Substitutions in a minibinder against a Flavobacterium PglD N-terminal domain-containing protein

Target, a PglD N-terminal domain-containing protein from Flavobacterium: MLNFDKKIAVFGTGGLAKDVFYCLKDIFKANNISIYDQVIFVDKEKTSENYFLNCPLLVENDFISDDFQIVLAIGNPNIRKRLVSGLSKNTFFPTIIHPTVLLNETANVGKGVIILQNSVISCDVTIGDFTIVDRAVQVGHDCNISNFVHLSPASVLSGNVNLHACVEIGTNASLKQNIEIVEETVIGMGAVVVKSITEKGTYIGNPVKKLK

Starting design, a 94-residue minibinder: SDLEEYLEDLKILLEAVEEYLEALEEAENREDIEEAHEAIAEELEEMPESVRPIVLYLMDKAEIDGDDKEIMLDPVEAVRDYAKEEIEEIEEQL

Here is the predicted structure of the unmutated complex.
């Protein structure tokens, strides 16, 4: 969980990083704590800007992680996985859950997880480390979501869905109950998955077909 | 015919995707990358319904990976290759 006495380094400067910053601000407000001077941002490459959202902006190569808890606001699972492996094994990765999330008491949530506003996590759900549950996602009962998954906004998992590591579920995609999706699979925006996927690749359409 | 119409739709998609790929390969900074994204976004909004699932996939990947041109090249190349293969297959049937 967040340590309110320790500064936060947010990796990324895209739209997700903005959403994560305001998620953090809402969490601090809910705890009657000011977020002032608590956040810096870290980006892969130097830009002309020294600030993002009025917070200091550093380049990865200049960043020293020892005094920070780290939030990875980067949608791509492989990039998040690389960043984790490149940081000290003693690094603290807090789980960030927006106050509006409906999290059932039976859910098990790993470390470094981000769950954004208006998402619903039903009973007996497991969410693995470094998974991102974006805005307004519906996760049905008994789902098992592995590590480094990305559930894009408004995606819907019916009950008893099993997502393996590094799976990406596109914006507004829908998954039928009782399906399994093999690791590193990508589901396109608005896609409908009605059968288990046993061969990794990219799947698009309604119902999905393999692109590559 | 429906097949001839789909063929024309694929050619429109391929032309746009090839321009996008070239812009990404030539990009030297973040501003160049953003210009490439804006240009393709405008073209994709006008795409025929028959290729919409592919368009939606690319738009979603650009939102997630667009700031990293090396990562974004993979989905763009995959779409280019897919469109080329489909065009060749259909033209052999016609």

The starting design met the target mainly through its third and fourth helices. Binder residues P53, I54, L56, Y57 and Y82 covered a largely nonpolar patch that included target M189, I204 and L211. Binder D60 hydrogen-bonded to target T171, while binder I64 lay against target G75 and H150. Salt bridges joined binder R30, K61 and D68 to target D43, E168 and K44, respectively. All structures and binding effects reported here came from computational prediction, not from laboratory measurement.

(1) The first mutant combined L10Y and I54A. Binder L10, in helix 1, had no stable target contact, whereas I54, in helix 3, rested on target I204. The pair was a predicted gain for binding and became the current lead. Y10 stayed off the target, A54 only grazed I204, and binder Y57 added packing against target G188. The smaller side chain may have let helix 3 settle differently, but neither substitution was tested alone.

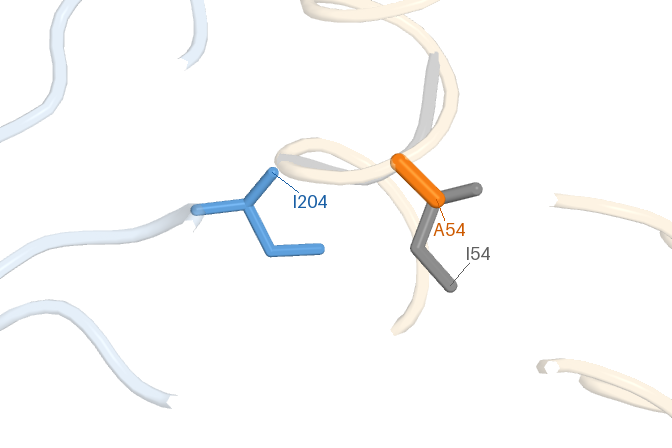
I54A beside target I204, with the old side chain in gray, the new one in orange and the target residue in blue. Only one of the repeated predictions is pictured each time, with dashes for its possible hydrogen bonds; a bond that most other predictions lack is treated as absent in the text.

(2) Y57W, I71T and Y82L were introduced together. In helix 3, Y57 had covered target G188, T202, I204 and L211; in helix 4, I71 had touched target I79, and Y82 target I204 and L211. With these substitutions, the binder was predicted to grip the target far worse than the current lead did. No reliable bound arrangement emerged. A bulkier ring at 57, a polar group at 71 or a lost ring at 82 could each have disturbed the packing.

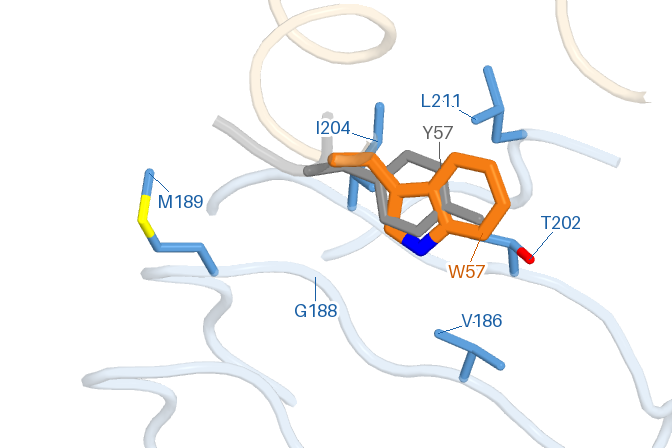
Y57W with target V186, G188, M189, T202, I204 and L211.

(3) This mutant carried L56K, D60N and E86D. In helix 3, L56 and D60 both lay against target M189, and D60 hydrogen-bonded to the backbone and side chain of target T171. E86, in helix 4, had no lasting contact. These changes in and around the binding region strongly disfavored binding in the model, and the binder could not be placed with confidence. Putting a charge beside the nonpolar M189 and weakening the hydrogen-bond acceptor at 60 were both plausible causes.

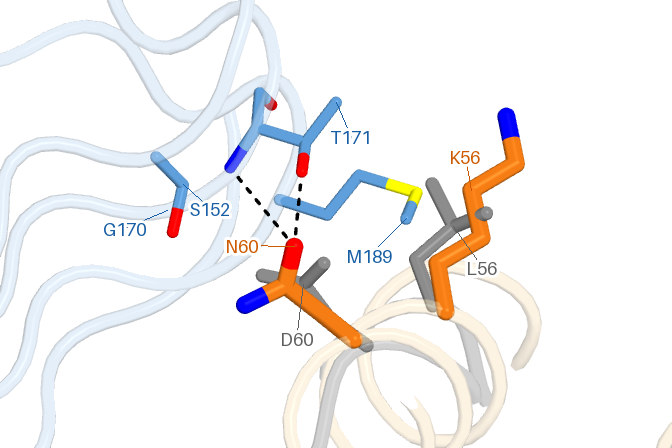
D60N and L56K with target S152, G170, T171 and M189.

(4) K61R replaced a helix 3 lysine that formed a salt bridge with target E168. Predicted binding improved, and the mutant became the current lead. R61 kept the same salt bridge, so the contacts alone did not explain the gain. Arginine's flat guanidinium group can engage both oxygens of a carboxylate, which may have made it a better partner for E168.

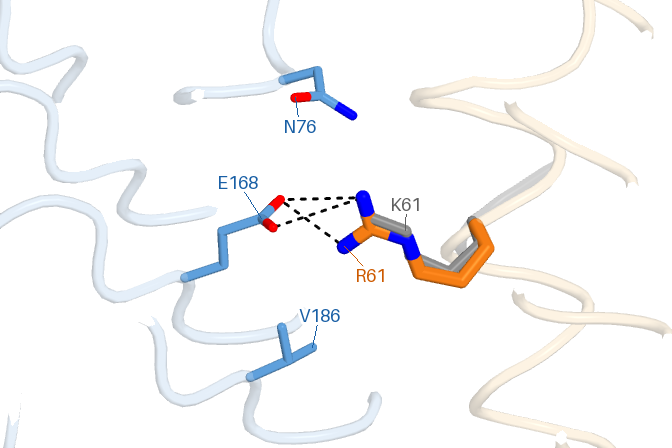
K61R with target N76, E168 and V186.

(5) V79F altered a helix 4 residue that only brushed target L211. Following this substitution, the target was expected to be bound far less well than by the current lead. The model found no dependable pose. The phenyl ring probably did not fit the space occupied by valine, crowding either the interface or the binder's own helices.

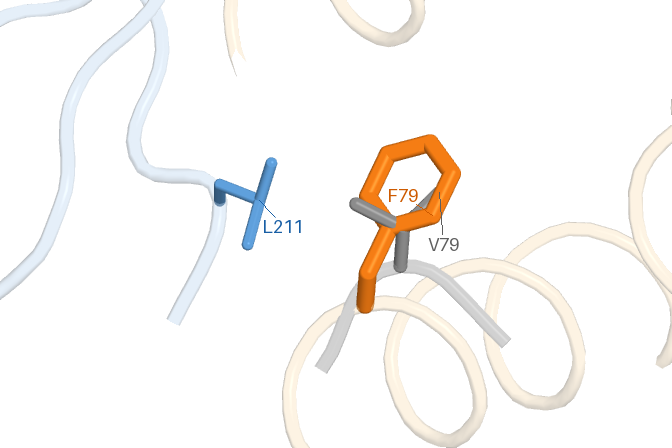
V79F beside target L211.

(6) Y82E and E86P both fell in helix 4, where Y82 lay on target L211 and E86 had no persistent partner. Predicted binding moved downward from the current lead. E82 still reached L211, and P86 remained out of contact. A carboxylate is a poorer match for leucine than an aromatic ring, and proline interrupts helical hydrogen bonding, so either could have been responsible.

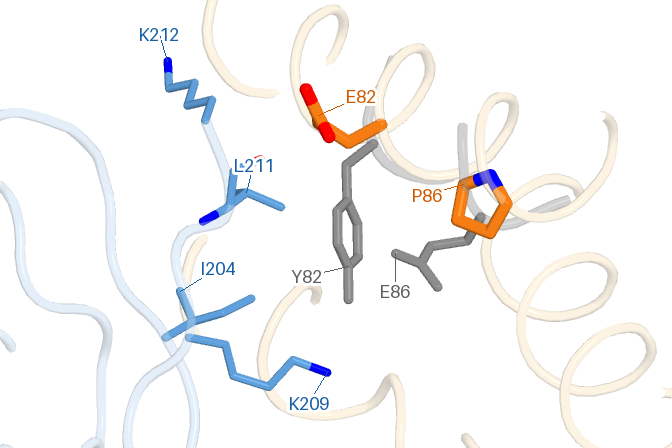
Y82E and E86P with target I204, K209, L211 and K212.

(7) The next mutant combined H37N, D60E and A78E. H37, in helix 2, was off the interface; D60 engaged target T171 and M189; and A78, in helix 4, touched target K212. The combination was a predicted loss for binding. N37 made no contact. E60 kept its bonds to T171 and added packing on target G170 and a bond to the M189 backbone, while E78 stayed against K212 and hydrogen-bonded to target T202. Binder I64, however, lost target H150. The longer side chains may have gained their bonds at the cost of the surrounding fit.

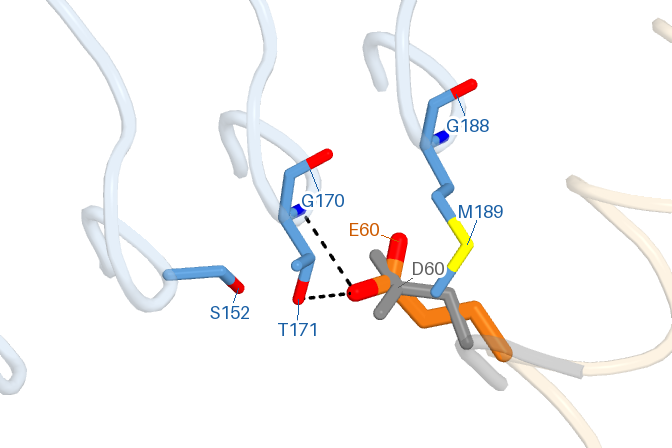
D60E with target S152, G170, T171, G188 and M189.

(8) L56V and D60M changed two helix 3 residues that contacted target M189, the second of which also bonded to target T171. The modelled grip on the target was far weaker than that of the current lead, with no trustworthy pose. Methionine could not reproduce the aspartate's hydrogen bonds, and valine is shorter than leucine and less favorable in a helix. As in mutant 3, the two positions changed together, so their effects could not be separated.

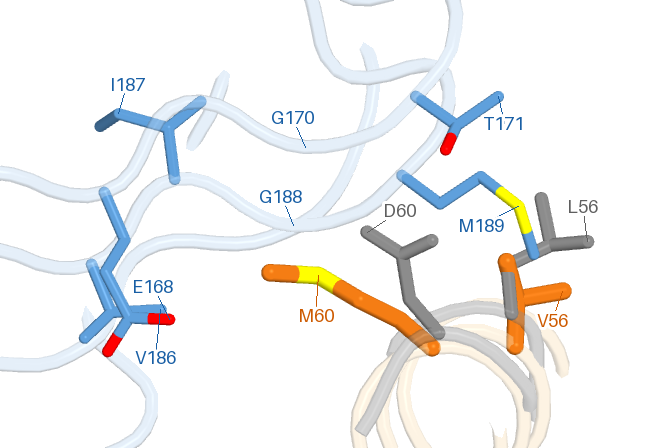
D60M and L56V with target E168, G170, T171, V186, G188 and M189.

(9) P53L replaced a helix 3 proline that sat against target I204 and G205. This substitution within the binding region was predicted to disfavor binding strongly. L53 retained G205 but lost I204. The compact proline ring probably fitted this close approach to the target backbone better than a projecting leucine, and it may also have shaped the start of the helix.

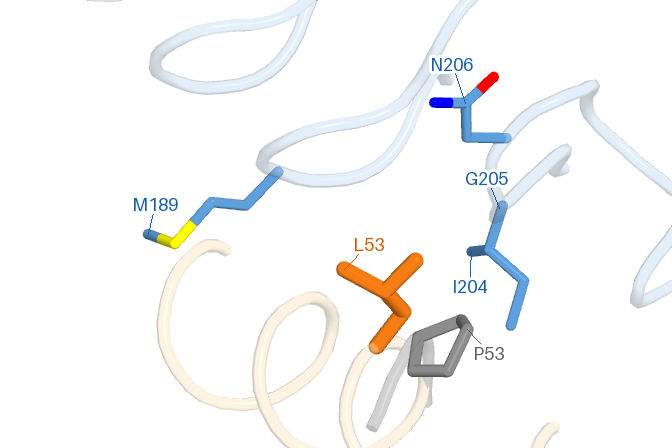
P53L with target M189, I204, G205 and N206.

(10) E19H, I33L and M59A lay in helices 1, 2 and 3, respectively, and none of the original residues touched the target consistently. Computed binding improved, and all three substitutions passed into the current lead. H19 and L33 stayed off the interface, A59 made slight contact with target M189, and binder E86 gained a salt bridge to target K209. A small adjustment of the helical bundle may have brought that pair together, but no single substitution could be credited.

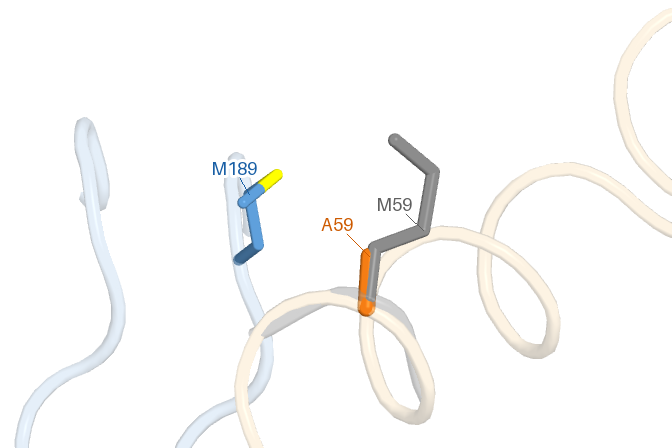
M59A beside target M189.

(11) P75A changed a helix 4 residue with no regular target contact. The mutant was expected to bind about as well as the current lead and was not retained. A75 also made no contact; binder D65 gained packing on target N76, and binder I71 lost target I79. Unlike P53, this proline appeared dispensable, perhaps because it did not pack on the target.

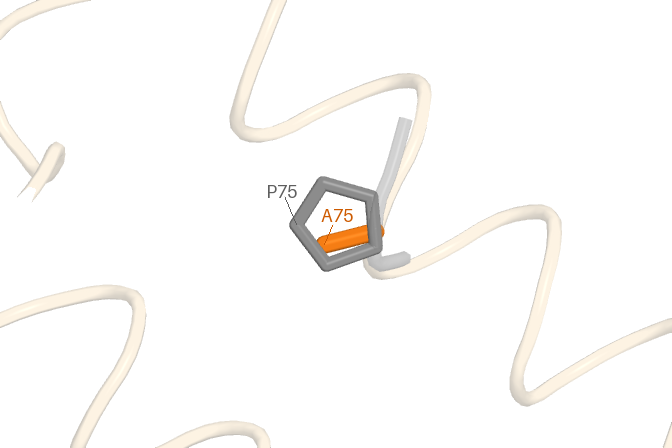
P75A, with no target residue near enough to be drawn.

(12) I64E replaced a helix 3 isoleucine that lay against target G75, N76 and H150. Predicted binding fell sharply relative to the current lead. E64 touched and hydrogen-bonded to H150, but it lost G75 and N76 and came close to the negatively charged target D134. Charge repulsion and the loss of nonpolar packing probably outweighed the new bond.

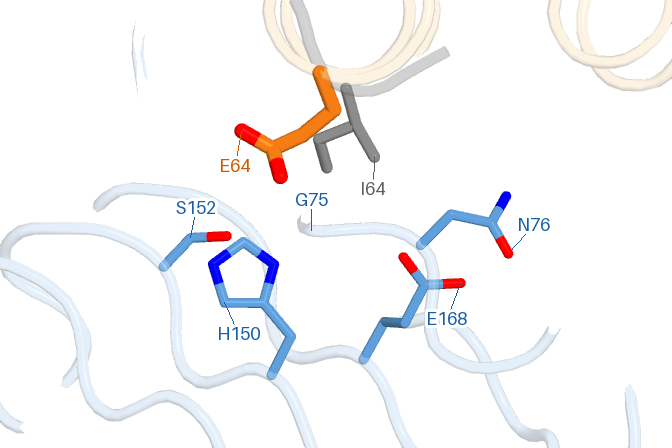
I64E with target G75, N76, H150, S152 and E168.

(13) L7K fell in helix 1, where L7 had no sustained contact with the target. The substitution was predicted to be binding-neutral, and the current lead stood. K7 likewise stayed clear of the target, which probably explained why the added charge mattered little.

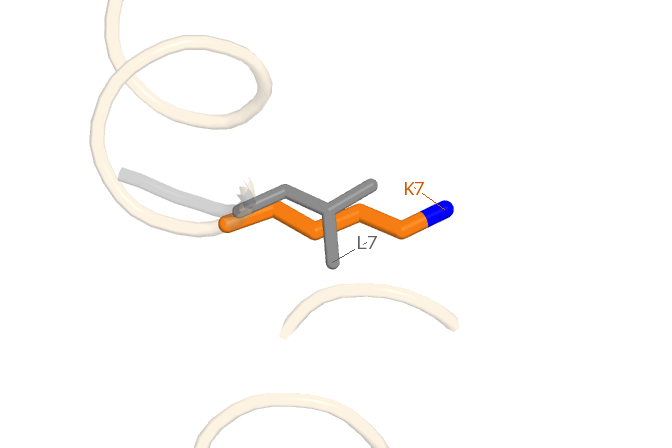
L7K, with no target residue within drawing range.

(14) This mutant carried A54V, D60E and P75D. A54 had grazed target I204, D60 had engaged target T171 and M189, and P75 had no partner. The binder was predicted to grip the target about as well as before, so the current lead was kept. V54 still only grazed I204, and D75 formed a salt bridge with target K212. As in mutant 7, E60 bonded to T171 and the M189 backbone and reached target G170, while binder I64 lost target H150. Glutamate was thus tolerable at 60 in this combination, although its extra length may have cost neighboring packing.

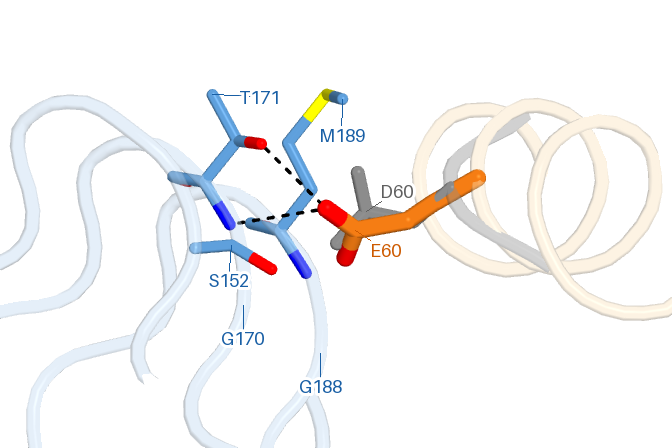
D60E with target S152, G170, T171, G188 and M189.

(15) L56S, D68N and I71L were combined. L56 had rested on target M189, loop residue D68 had paired with target K44, and I71 had touched target I79. Together, these changes in the binding region disfavored predicted binding relative to the current lead. S56 and L71 kept their partners, but N68 lost the salt bridge and merely brushed I79. Elsewhere, binder R30 gained a hydrogen bond to target T13, and binder D65 packed on target N76. The missing charge pair and the smaller, polar residue at 56 were likely contributors.

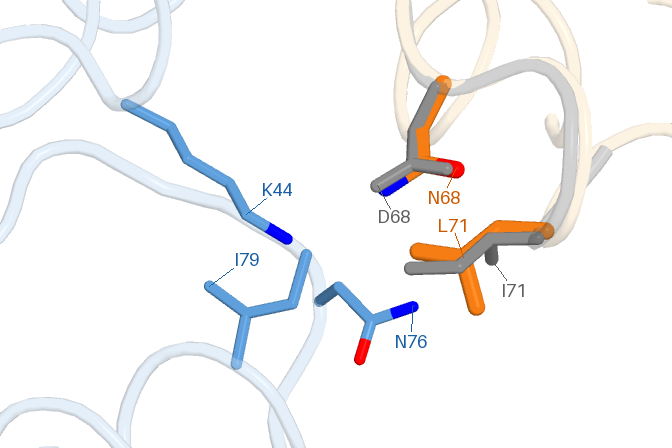
I71L and D68N with target K44, N76 and I79.

(16) D2E and Y6E, in helix 1, were joined by E88A, in helix 4; none of these positions had a stable target contact. Predicted binding held steady, and the current lead was unchanged. The new residues also stayed off the target. The salt bridge from binder E86 to target K209 disappeared, suggesting that it was not essential.

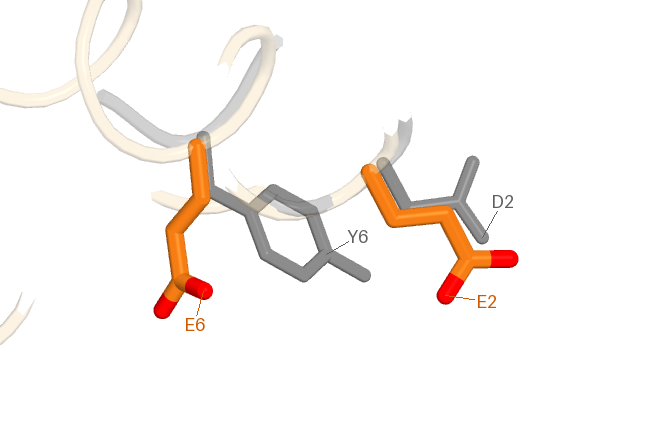
D2E and Y6E, with no target residue close enough to show.

(17) This mutant combined A39E, I64T and P75A. A39, in helix 2, and P75 were off the interface, while I64 contacted target G75, N76 and H150. The target was expected to be bound less well than by the current lead. E39 and A75 made no contact, and T64 retained only G75. Binder D65 gained packing on N76 but approached the like-charged target E168. Because P75A alone had been neutral, reduced packing at 64 was the likeliest cause, although A39E could not be excluded.

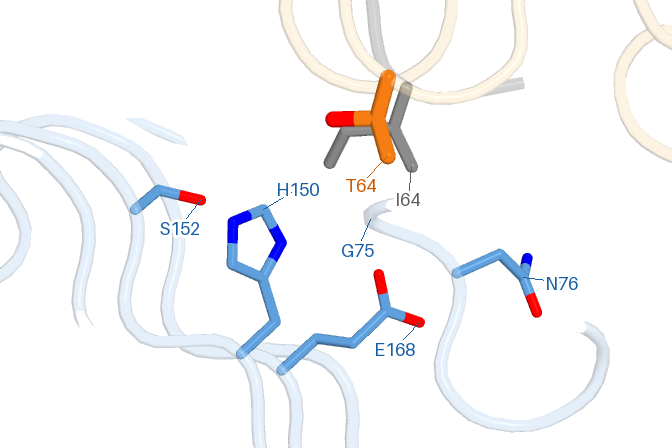
I64T with target G75, N76, H150, S152 and E168.

(18) Y6E was tested alone, replacing a helix 1 tyrosine that had no consistent target contact. Predicted binding shifted in neither direction, and the substitution was not adopted. E6 remained away from the target, consistent with mutants 13 and 16 and a tolerant stretch of helix 1.

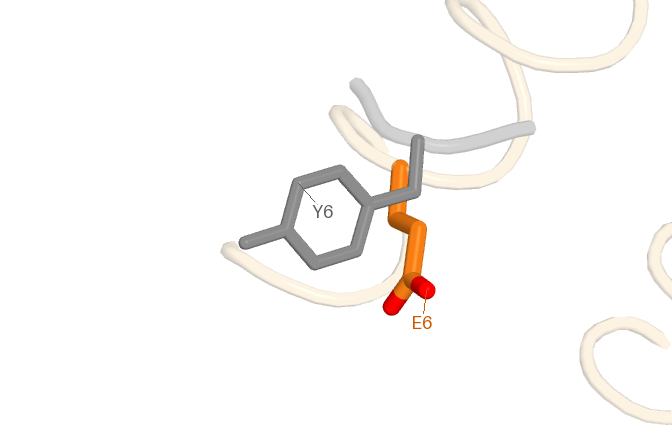
Y6E, with no target residue near enough to be drawn.

The best design overall was mutant 10, which carried L10Y, E19H, I33L, I54A, M59A and K61R. Its interface was modelled with confidence, and its predicted binding was far better than that of the starting design.

Final design: SDLEEYLEDYKILLEAVEHYLEALEEAENREDLEEAHEAIAEELEEMPESVRPAVLYLADRAEIDGDDKEIMLDPVEAVRDYAKEEIEEIEEQL

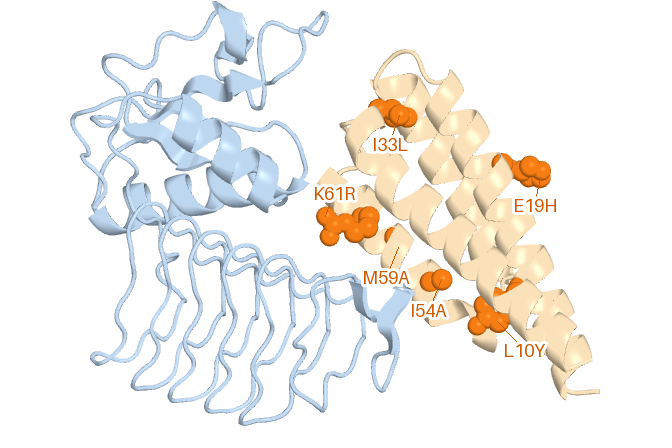
The final complex, with the target in pale blue, the binder in pale orange and the side chains that differ from the start as orange spheres.

For this target, the predictions favored an interface carried by helix 3 and supported by helix 4. On the binder, they favored proline at 53 against target I204 and G205, and isoleucine at 64 against target G75, N76 and H150. The best design also kept leucine at 56 on target M189, tyrosines at 57 and 82 over the patch around target L211, and a carboxylate at 60 bonded to target T171, though these positions were changed only in combinations. Small residues at 54 and 59 accompanied gains. Arginine was preferred to lysine at 61 opposite target E168, and binder R30, D68 and E86 supplied further charge pairs with target D43, K44 and K209.

The predictions argued against leucine at 53, a bulky ring at 79 and polar residues at 64, especially an acid near target D134. Replacing L56 together with the charge at 60 was also strongly disfavored. Additional hydrogen bonds or salt bridges brought no predicted benefit in mutants that lost packing around binder I64.